Designing a minibinder for the copper chaperone CopZ

The target is the copper chaperone CopZ from an unclassified Massilia.

Target sequence: MIHHSLQLASVLDVAGVIKVMDALRAVPGVDAVEAVSGERVVEVRFDQNRTSPQELGTVLARSGYPQQATRHAGGSCCGGCGG

Starting binder sequence: SSKSDSIDEEKVEEVAEKVAELIGDMLDKGVSEDEAVEAVKDFIKDSDLPEKVKKLLLEIAKEFYKMAKRNGLSRERFERLFTNNFKGAFKNLS

A model of the two together, with the target as the first chain:
Amino acid sequence: MIHHSLQLASVLDVAGVIKVMDALRAVPGVDAVEAVSGERVVEVRFDQNRTSPQELGTVLARSGYPQQATRHAGGSCCGGCGG
Amino acid sequence: SSKSDSIDEEKVEEVAEKVAELIGDMLDKGVSEDEAVEAVKDFIKDSDLPEKVKKLLLEIAKEFYKMAKRNGLSRERFERLFTNNFKGAFKNLS
């Protein structure tokens, strides 16, 4: 089991917390989900053989709760790897 | 004219904590959603809170109770989620 924190682009409200809980709990291999209104962090514990942080992020984005997509703060012009 | 009085956050948190304990106990006993909502209504009726705070508290209790039963949350996890989420939603209450 891996414990992972997903940081969302926007702050959750109560309805958002419930949607996030339901959406992630529906994913096979997710063991536990915690989210709090007024925050933008979702805590999740999952089986890395059944799912991945990328899959969980995709599920959240489809539910209307995309993650912050920023890779690195310090090296913004380092995009030679094909963008 | 004094409708802009500040809400006593300490009192609100105290009542919310007691409600969390009340509905956590009912979750543990498997009480129906309708009965749990009615118990929360009755409990907060005696509280000296603004009506919109009472309505917010009841709405969050109802929604989180439903979600907790649906997801099989433990009483302790439910109480933590309820308290933290009410506090977050209360900050947005104008």

Every structure and every effect on binding described here is computed, not measured.

1. Problem: Does editing the binder with R70E+R77W+N85S leave its predicted affinity intact? Solution: No, predicted affinity drops sharply, and the starting design remains the parent, the best design so far. In the parent, Arg70 on binder helix 3 forms a salt bridge with target Asp22. On helix 4, Arg77 pairs with target Glu34, while Asn85 hydrogen-bonds to target Ala35 and Ser37. The variant cannot be placed reliably, so its contacts are unknown. Plausibly, Glu70 repels the acidic partner, Trp77 cannot form a salt bridge and Ser85 has too little reach.

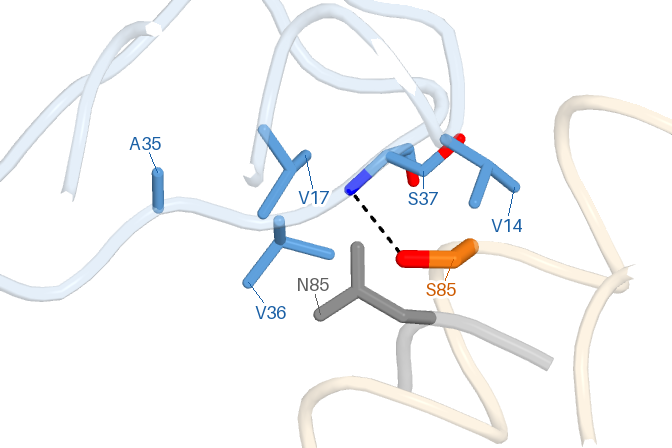
N85S with target Val14, Val17, Ala35, Val36 and Ser37, showing the old side chain in gray, the new one in orange and the target's residues in blue. These views use one predicted model apiece and draw its polar contacts as dashes; only those that persist from model to model count as bonds in the text.

2. Problem: Give me a call on R70M+L81F: keep, cut, or indifferent? Solution: Cut; predicted binding is far worse. Methionine has no charge to offer target Asp22, and phenylalanine may crowd the spot where Leu81, on binder helix 4, rests against target Glu34. With no dependable model of the complex, either edit could be responsible.

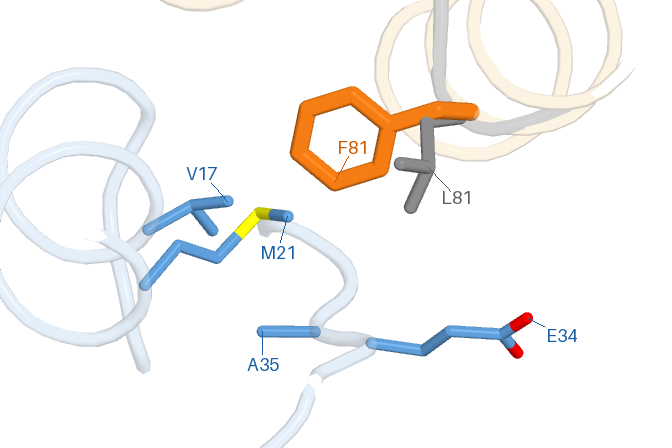
L81F with target Val17, Met21, Glu34 and Ala35.

3. Problem: Where does the E63D+R70Y variant land relative to the parent? Solution: Below it in predicted binding, and its placement is uncertain. Aspartate shortens binder Glu63, which lies against target Ile18 from helix 3, and probably draws a negative charge closer to that nonpolar side chain. Tyrosine also gives up the salt bridge to target Asp22.

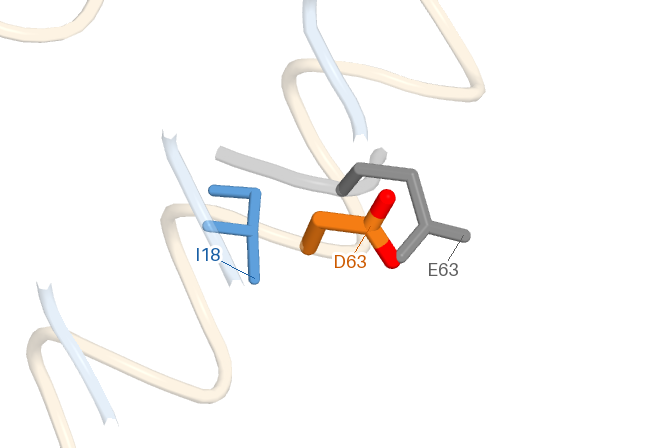
E63D with target Ile18.

4. Problem: Tell me whether K18R affects how the binder is predicted to bind. Solution: It doesn't appear to, and the parent stays. Neither lysine nor arginine makes lasting contact with the target from this spot on binder helix 1. Elsewhere, binder Arg80 settles against target Glu34 and binder Asn85 loses a hydrogen bond to target Ser37, with no evident net effect.

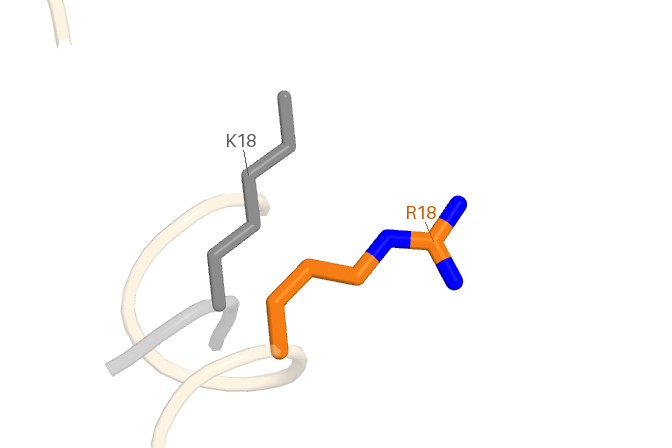
K18R, with no target residue near enough to be drawn.

5. Problem: Does L81G+A89L leave predicted affinity intact? Solution: No, it falls steeply, and no trustworthy binding arrangement emerges. Glycine removes the binder side chain that meets target Glu34 and may loosen helix 4. Farther along that helix, Ala89 only grazes target Val14 and Ser37, but light contact need not mean there is room for leucine.

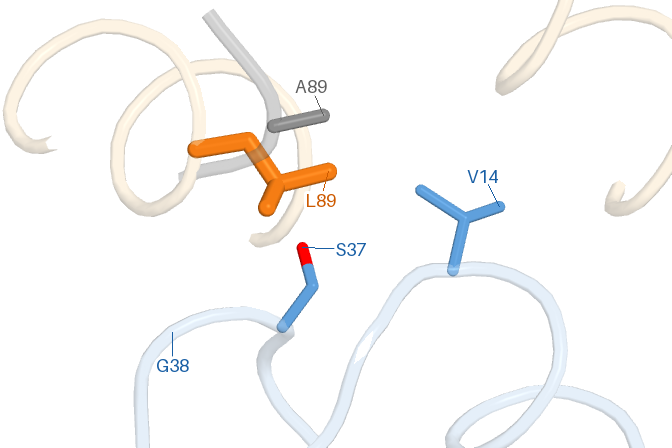
A89L with target Val14, Ser37 and Gly38.

6. Problem: What is the call on M67K+R70A+R77V: keep, cut, or indifferent? Solution: Cut; modelled binding worsens greatly, and the binder's position is unresolved. Met67 on binder helix 3 makes a nonpolar contact with target Met21, where lysine would probably bury a charge. The other edits remove salt bridges to target Asp22 and Glu34, so there are several possible causes.

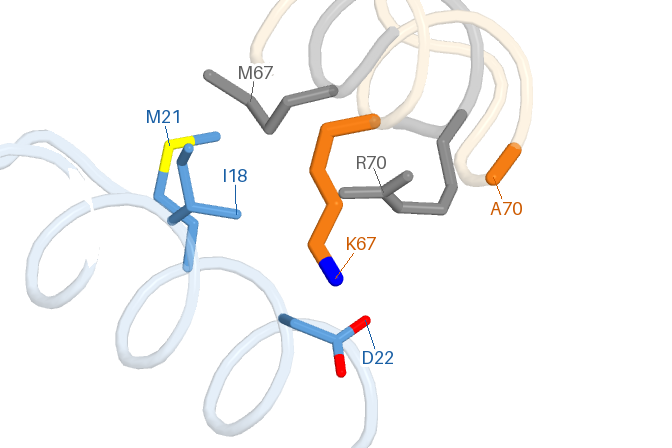
M67K and R70A with target Ile18, Met21 and Asp22.

7. Problem: Where does R77N+N85V land relative to the parent? Solution: Far below it in predicted binding, with no reliable placement. Binder Asn77 cannot form a salt bridge with target Glu34. Valine might preserve binder Asn85's nonpolar contacts with target Val17 and Val36, but its side chain cannot hydrogen-bond to the backbone of target Ala35 and Ser37. It also tends to sit poorly in a helix.

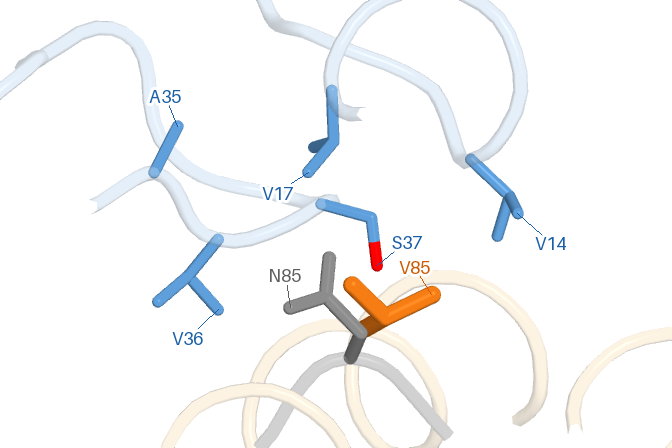
N85V with target Val14, Val17, Ala35, Val36 and Ser37, the variant laid onto the earlier design's pose.

8. Problem: Tell me whether R77A+N84K affects binding. Solution: It seems to: predicted binding improves, and this becomes the parent. Binder Ala77 lets go of target Glu34, but Lys84, two turns along helix 4, reaches it with a new salt bridge while keeping the old asparagine's contact with target Val36. Binder Leu73 also meets target Arg25, and binder Asn85 loses a hydrogen bond to target Ser37. The positive charge can apparently come from another position, so losing Arg77 need not explain the earlier setbacks.

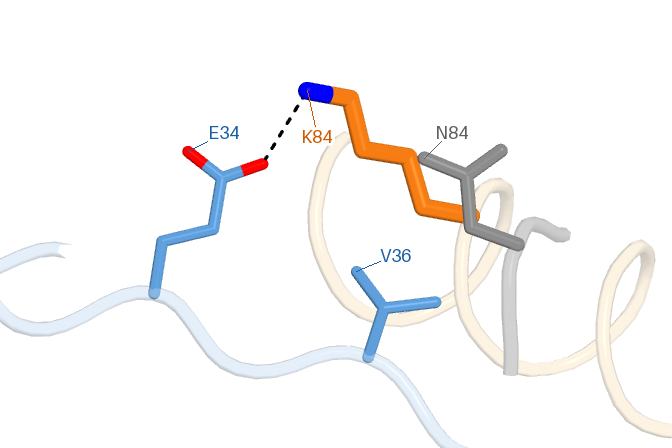
N84K with target Glu34 and Val36.

9. Problem: Does K3N+E63A leave predicted affinity intact? Solution: Yes, it is about the same, and the parent is retained. Binder position 3 lies in a loop with no persistent target contact before or after. Binder Ala63 still touches target Ile18, which suggests that glutamate's charge adds little there.

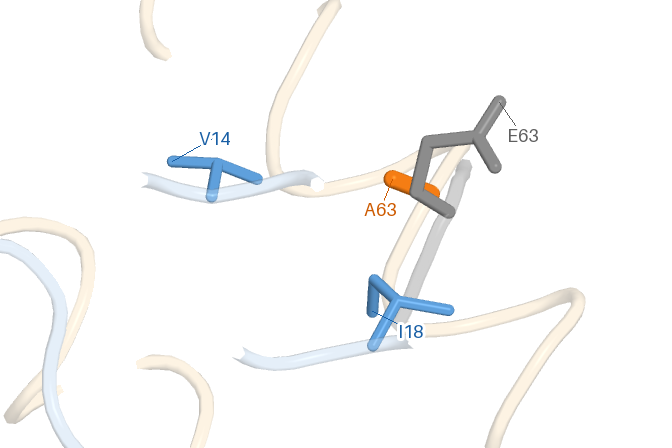
E63A with target Val14 and Ile18.

10. Problem: Give me a call on E10R+N71Q+A77F: keep, cut, or indifferent? Solution: Keep; predicted binding improves, and all three edits pass into the parent. On binder helix 3, Gln71 retains asparagine's contacts with target Asp22 and Arg25, and its longer side chain adds a hydrogen bond to the backbone of target Met21. Binder Phe77 lies against target Glu34, which alanine did not reach, while Arg10 on helix 1 stays clear of the target, as glutamate did. Binder Leu73 slips off target Arg25, and binder Leu81 and Lys84 lose their snug fit against target Glu34. The gain cannot be assigned to one edit.

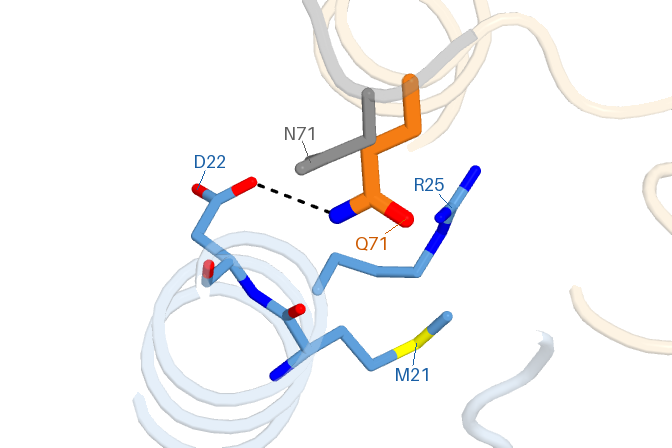
N71Q with target Met21, Asp22 and Arg25.

11. Problem: Where does E63A alone land relative to the parent? Solution: On par in predicted binding, so Glu63 stays. Alanine now only brushes target Ile18, and backbone hydrogen bonds from binder Asn85 and Ala89 to target Ser37 disappear. These contacts seem to matter little.

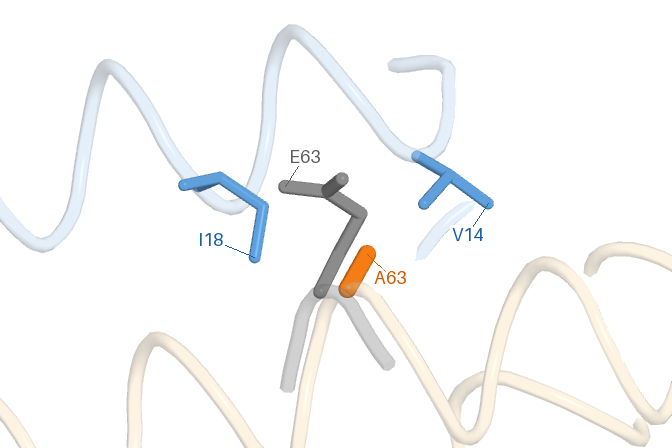
E63A with target Val14 and Ile18.

12. Problem: Tell me whether I60V+N92M affects binding. Solution: It seems to: predicted binding strengthens, and both edits are carried forward. The smaller Val60 on binder helix 3 loosens isoleucine's contact with target Val14. On helix 4, where Asn92 scarcely reached target Gly38, the long, flexible Met92 lies against both Gly38 and Asp13 in the target's loops. Binder Asn85 and Ala89 again lose backbone hydrogen bonds to target Ser37. The wider reach of methionine is a plausible source of the gain, though neither edit is tested alone.

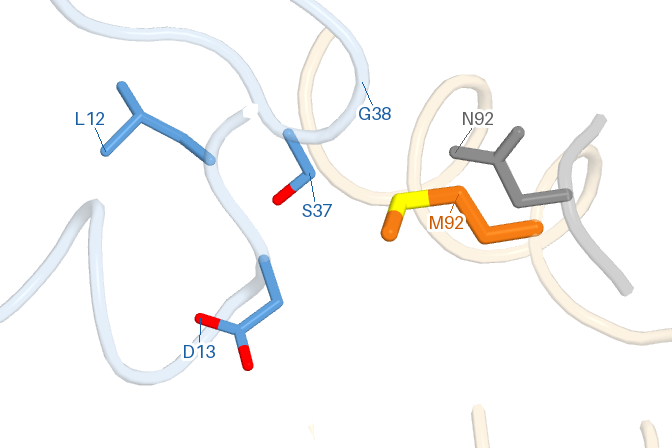
N92M with target Leu12, Asp13, Ser37 and Gly38.

13. Problem: Does F64L+R70Y leave predicted affinity intact? Solution: No, it drops a long way. Phe64 on binder helix 3 covers target Val17 and Ile18, whereas the smaller leucine only skims Ile18. Binder Tyr70 trades the salt bridge with target Asp22 for a faint touch. Binder Phe77 gains contact with target Met21, which apparently cannot make up for less nonpolar coverage and a lost charge pair.

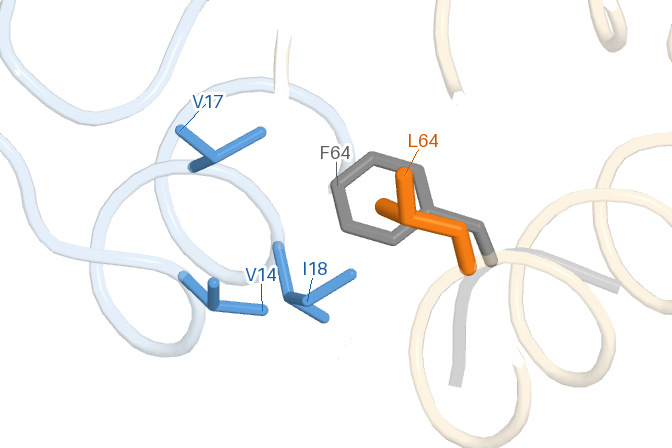
F64L with target Val14, Val17 and Ile18.

14. Problem: What is the call on F77N: keep, cut, or indifferent? Solution: Cut; predicted binding worsens. The ring of binder Phe77 rests on target Glu34, while the small, polar asparagine makes no lasting contact. Binder Leu81 shifts from target Met21 to Glu34, and binder Val60 closes on target Val14. Because this edit stands alone, it shows that phenylalanine is preferred to asparagine in this parent, probably for the surface it covers.

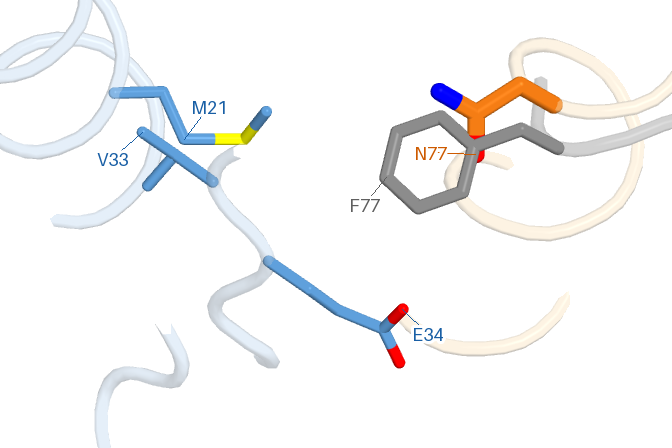
F77N with target Met21, Val33 and Glu34.

15. Problem: Where does A89G land relative to the parent? Solution: Below it in predicted binding. Alanine is only lightly in touch with target Val14 and Ser37, and with glycine in place, binder residues 89 and 85 both gain backbone hydrogen bonds to Ser37. These contacts do not explain the loss. Glycine's flexibility may destabilize binder helix 4.

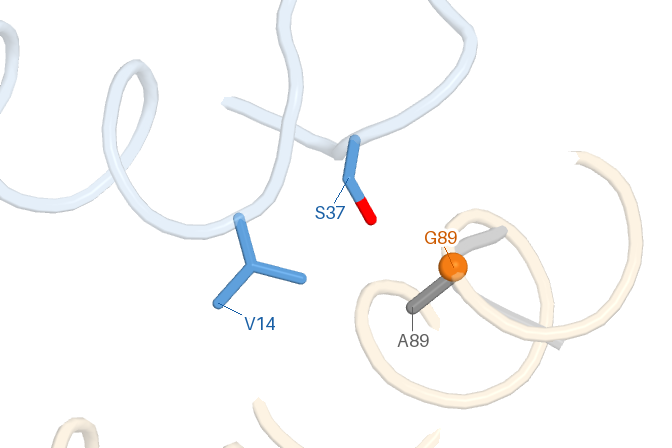
A89G with target Val14 and Ser37.

16. Problem: Tell me whether M67L affects binding. Solution: It seems to: computed binding improves, and Leu67 joins the parent. Both methionine and leucine sit against target Ile18 and Met21, so no new partner accounts for the gain. Leucine is branched and less flexible, and may fit this nonpolar patch on the target's helix more snugly.

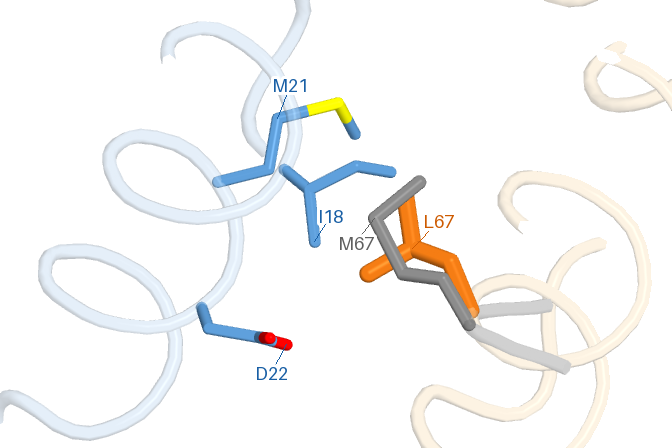
M67L with target Ile18, Met21 and Asp22.

17. Problem: Does L67V+R80N+L81I leave predicted affinity intact? Solution: No, it drops. The shorter binder Val67 keeps target Ile18 but no longer reaches Met21. On binder helix 4, Asn80 has only a glancing contact with target Glu34, where arginine made a salt bridge. Binder Ile81 keeps leucine's contact with target Met21 and adds Glu34, which seems too little to offset those losses.

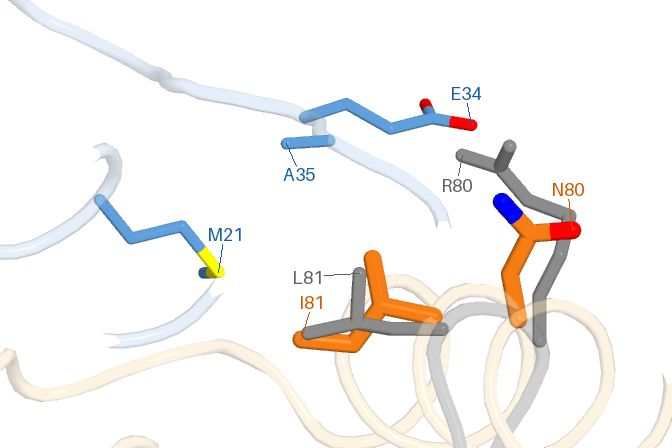
L81I and R80N with target Met21, Glu34 and Ala35.

18. Problem: Give me a call on L67Q+L81V+M92W: keep, cut, or indifferent? Solution: Cut; predicted binding is much worse, and the complex cannot be modelled with confidence. Binder Gln67 would bring a polar group to target Ile18 and Met21, and binder Val81 may fall short of Met21. Tryptophan may be too bulky for binder Met92's place beside target Asp13 and Gly38. Any of these could contribute.

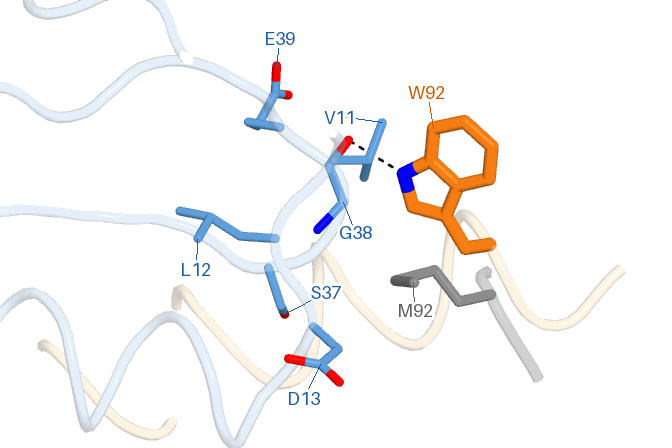
M92W with target Val11, Leu12, Asp13, Ser37, Gly38 and Glu39.

19. Problem: Where does R80Y+N85L land relative to the parent? Solution: Far below it in predicted binding, with no settled position on the target. Binder Tyr80 lacks the charge that pairs with target Glu34. Binder Leu85 is close to asparagine in size, but cannot make its side-chain hydrogen bonds to target Ala35 and Ser37. Both edits remove polar pairings, a likely cause of the drop.

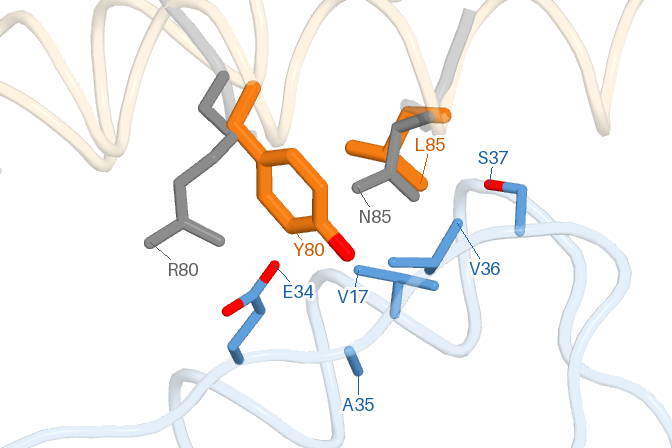
N85L and R80Y with target Val17, Glu34, Ala35, Val36 and Ser37, the variant laid onto the earlier design's pose.

The best design overall comes from step 16 and carries E10R+I60V+M67L+N71Q+R77F+N84K+N92M relative to the start. It is predicted to bind far better than the starting design, and its interface is modelled with confidence.

Final binder sequence: SSKSDSIDERKVEEVAEKVAELIGDMLDKGVSEDEAVEAVKDFIKDSDLPEKVKKLLLEVAKEFYKLAKRQGLSREFFERLFTKNFKGAFKMLS

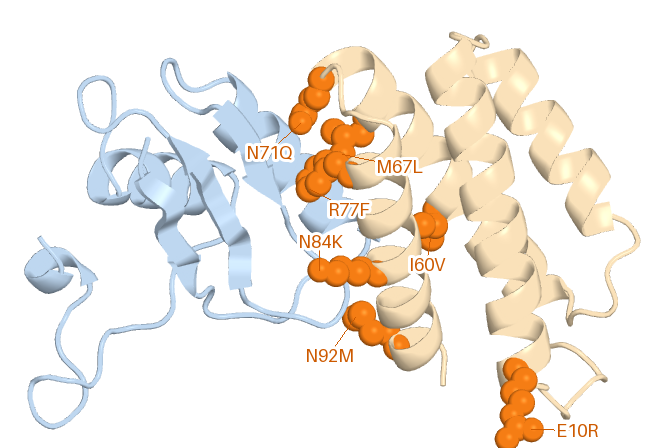
The whole final complex, with the target in pale blue, the binder in pale orange and the side chains that differ from the start as orange spheres.

What does this target want from a binder? The predictions favor nonpolar cover for target Val17, Ile18 and Met21, supplied by binder Phe64, Leu67 and Leu81. Leucine outdoes methionine at position 67, while variants with shorter or polar residues there fare worse. Beside that patch, they favor binder Arg70 opposite target Asp22, and binder Gln71 hydrogen-bonding to Asp22 and the backbone of Met21.

Along binder helix 4, the predictions favor the positive charges of Arg80 and Lys84 around target Glu34, with the ring of Phe77 against it. They also favor the small amide of binder Asn85 for target Ala35 and Ser37, and a flexible methionine at binder position 92 for target Asp13 and Gly38. Binder position 63 tolerates alanine, and the edits at 3 and 18 make little difference.

The predictions argue most directly against asparagine at binder position 77 and glycine at 89. They also discourage replacing binder Arg70, Arg80, Leu81 or Asn85: every variant that does so is predicted to bind worse, although each carries other edits too.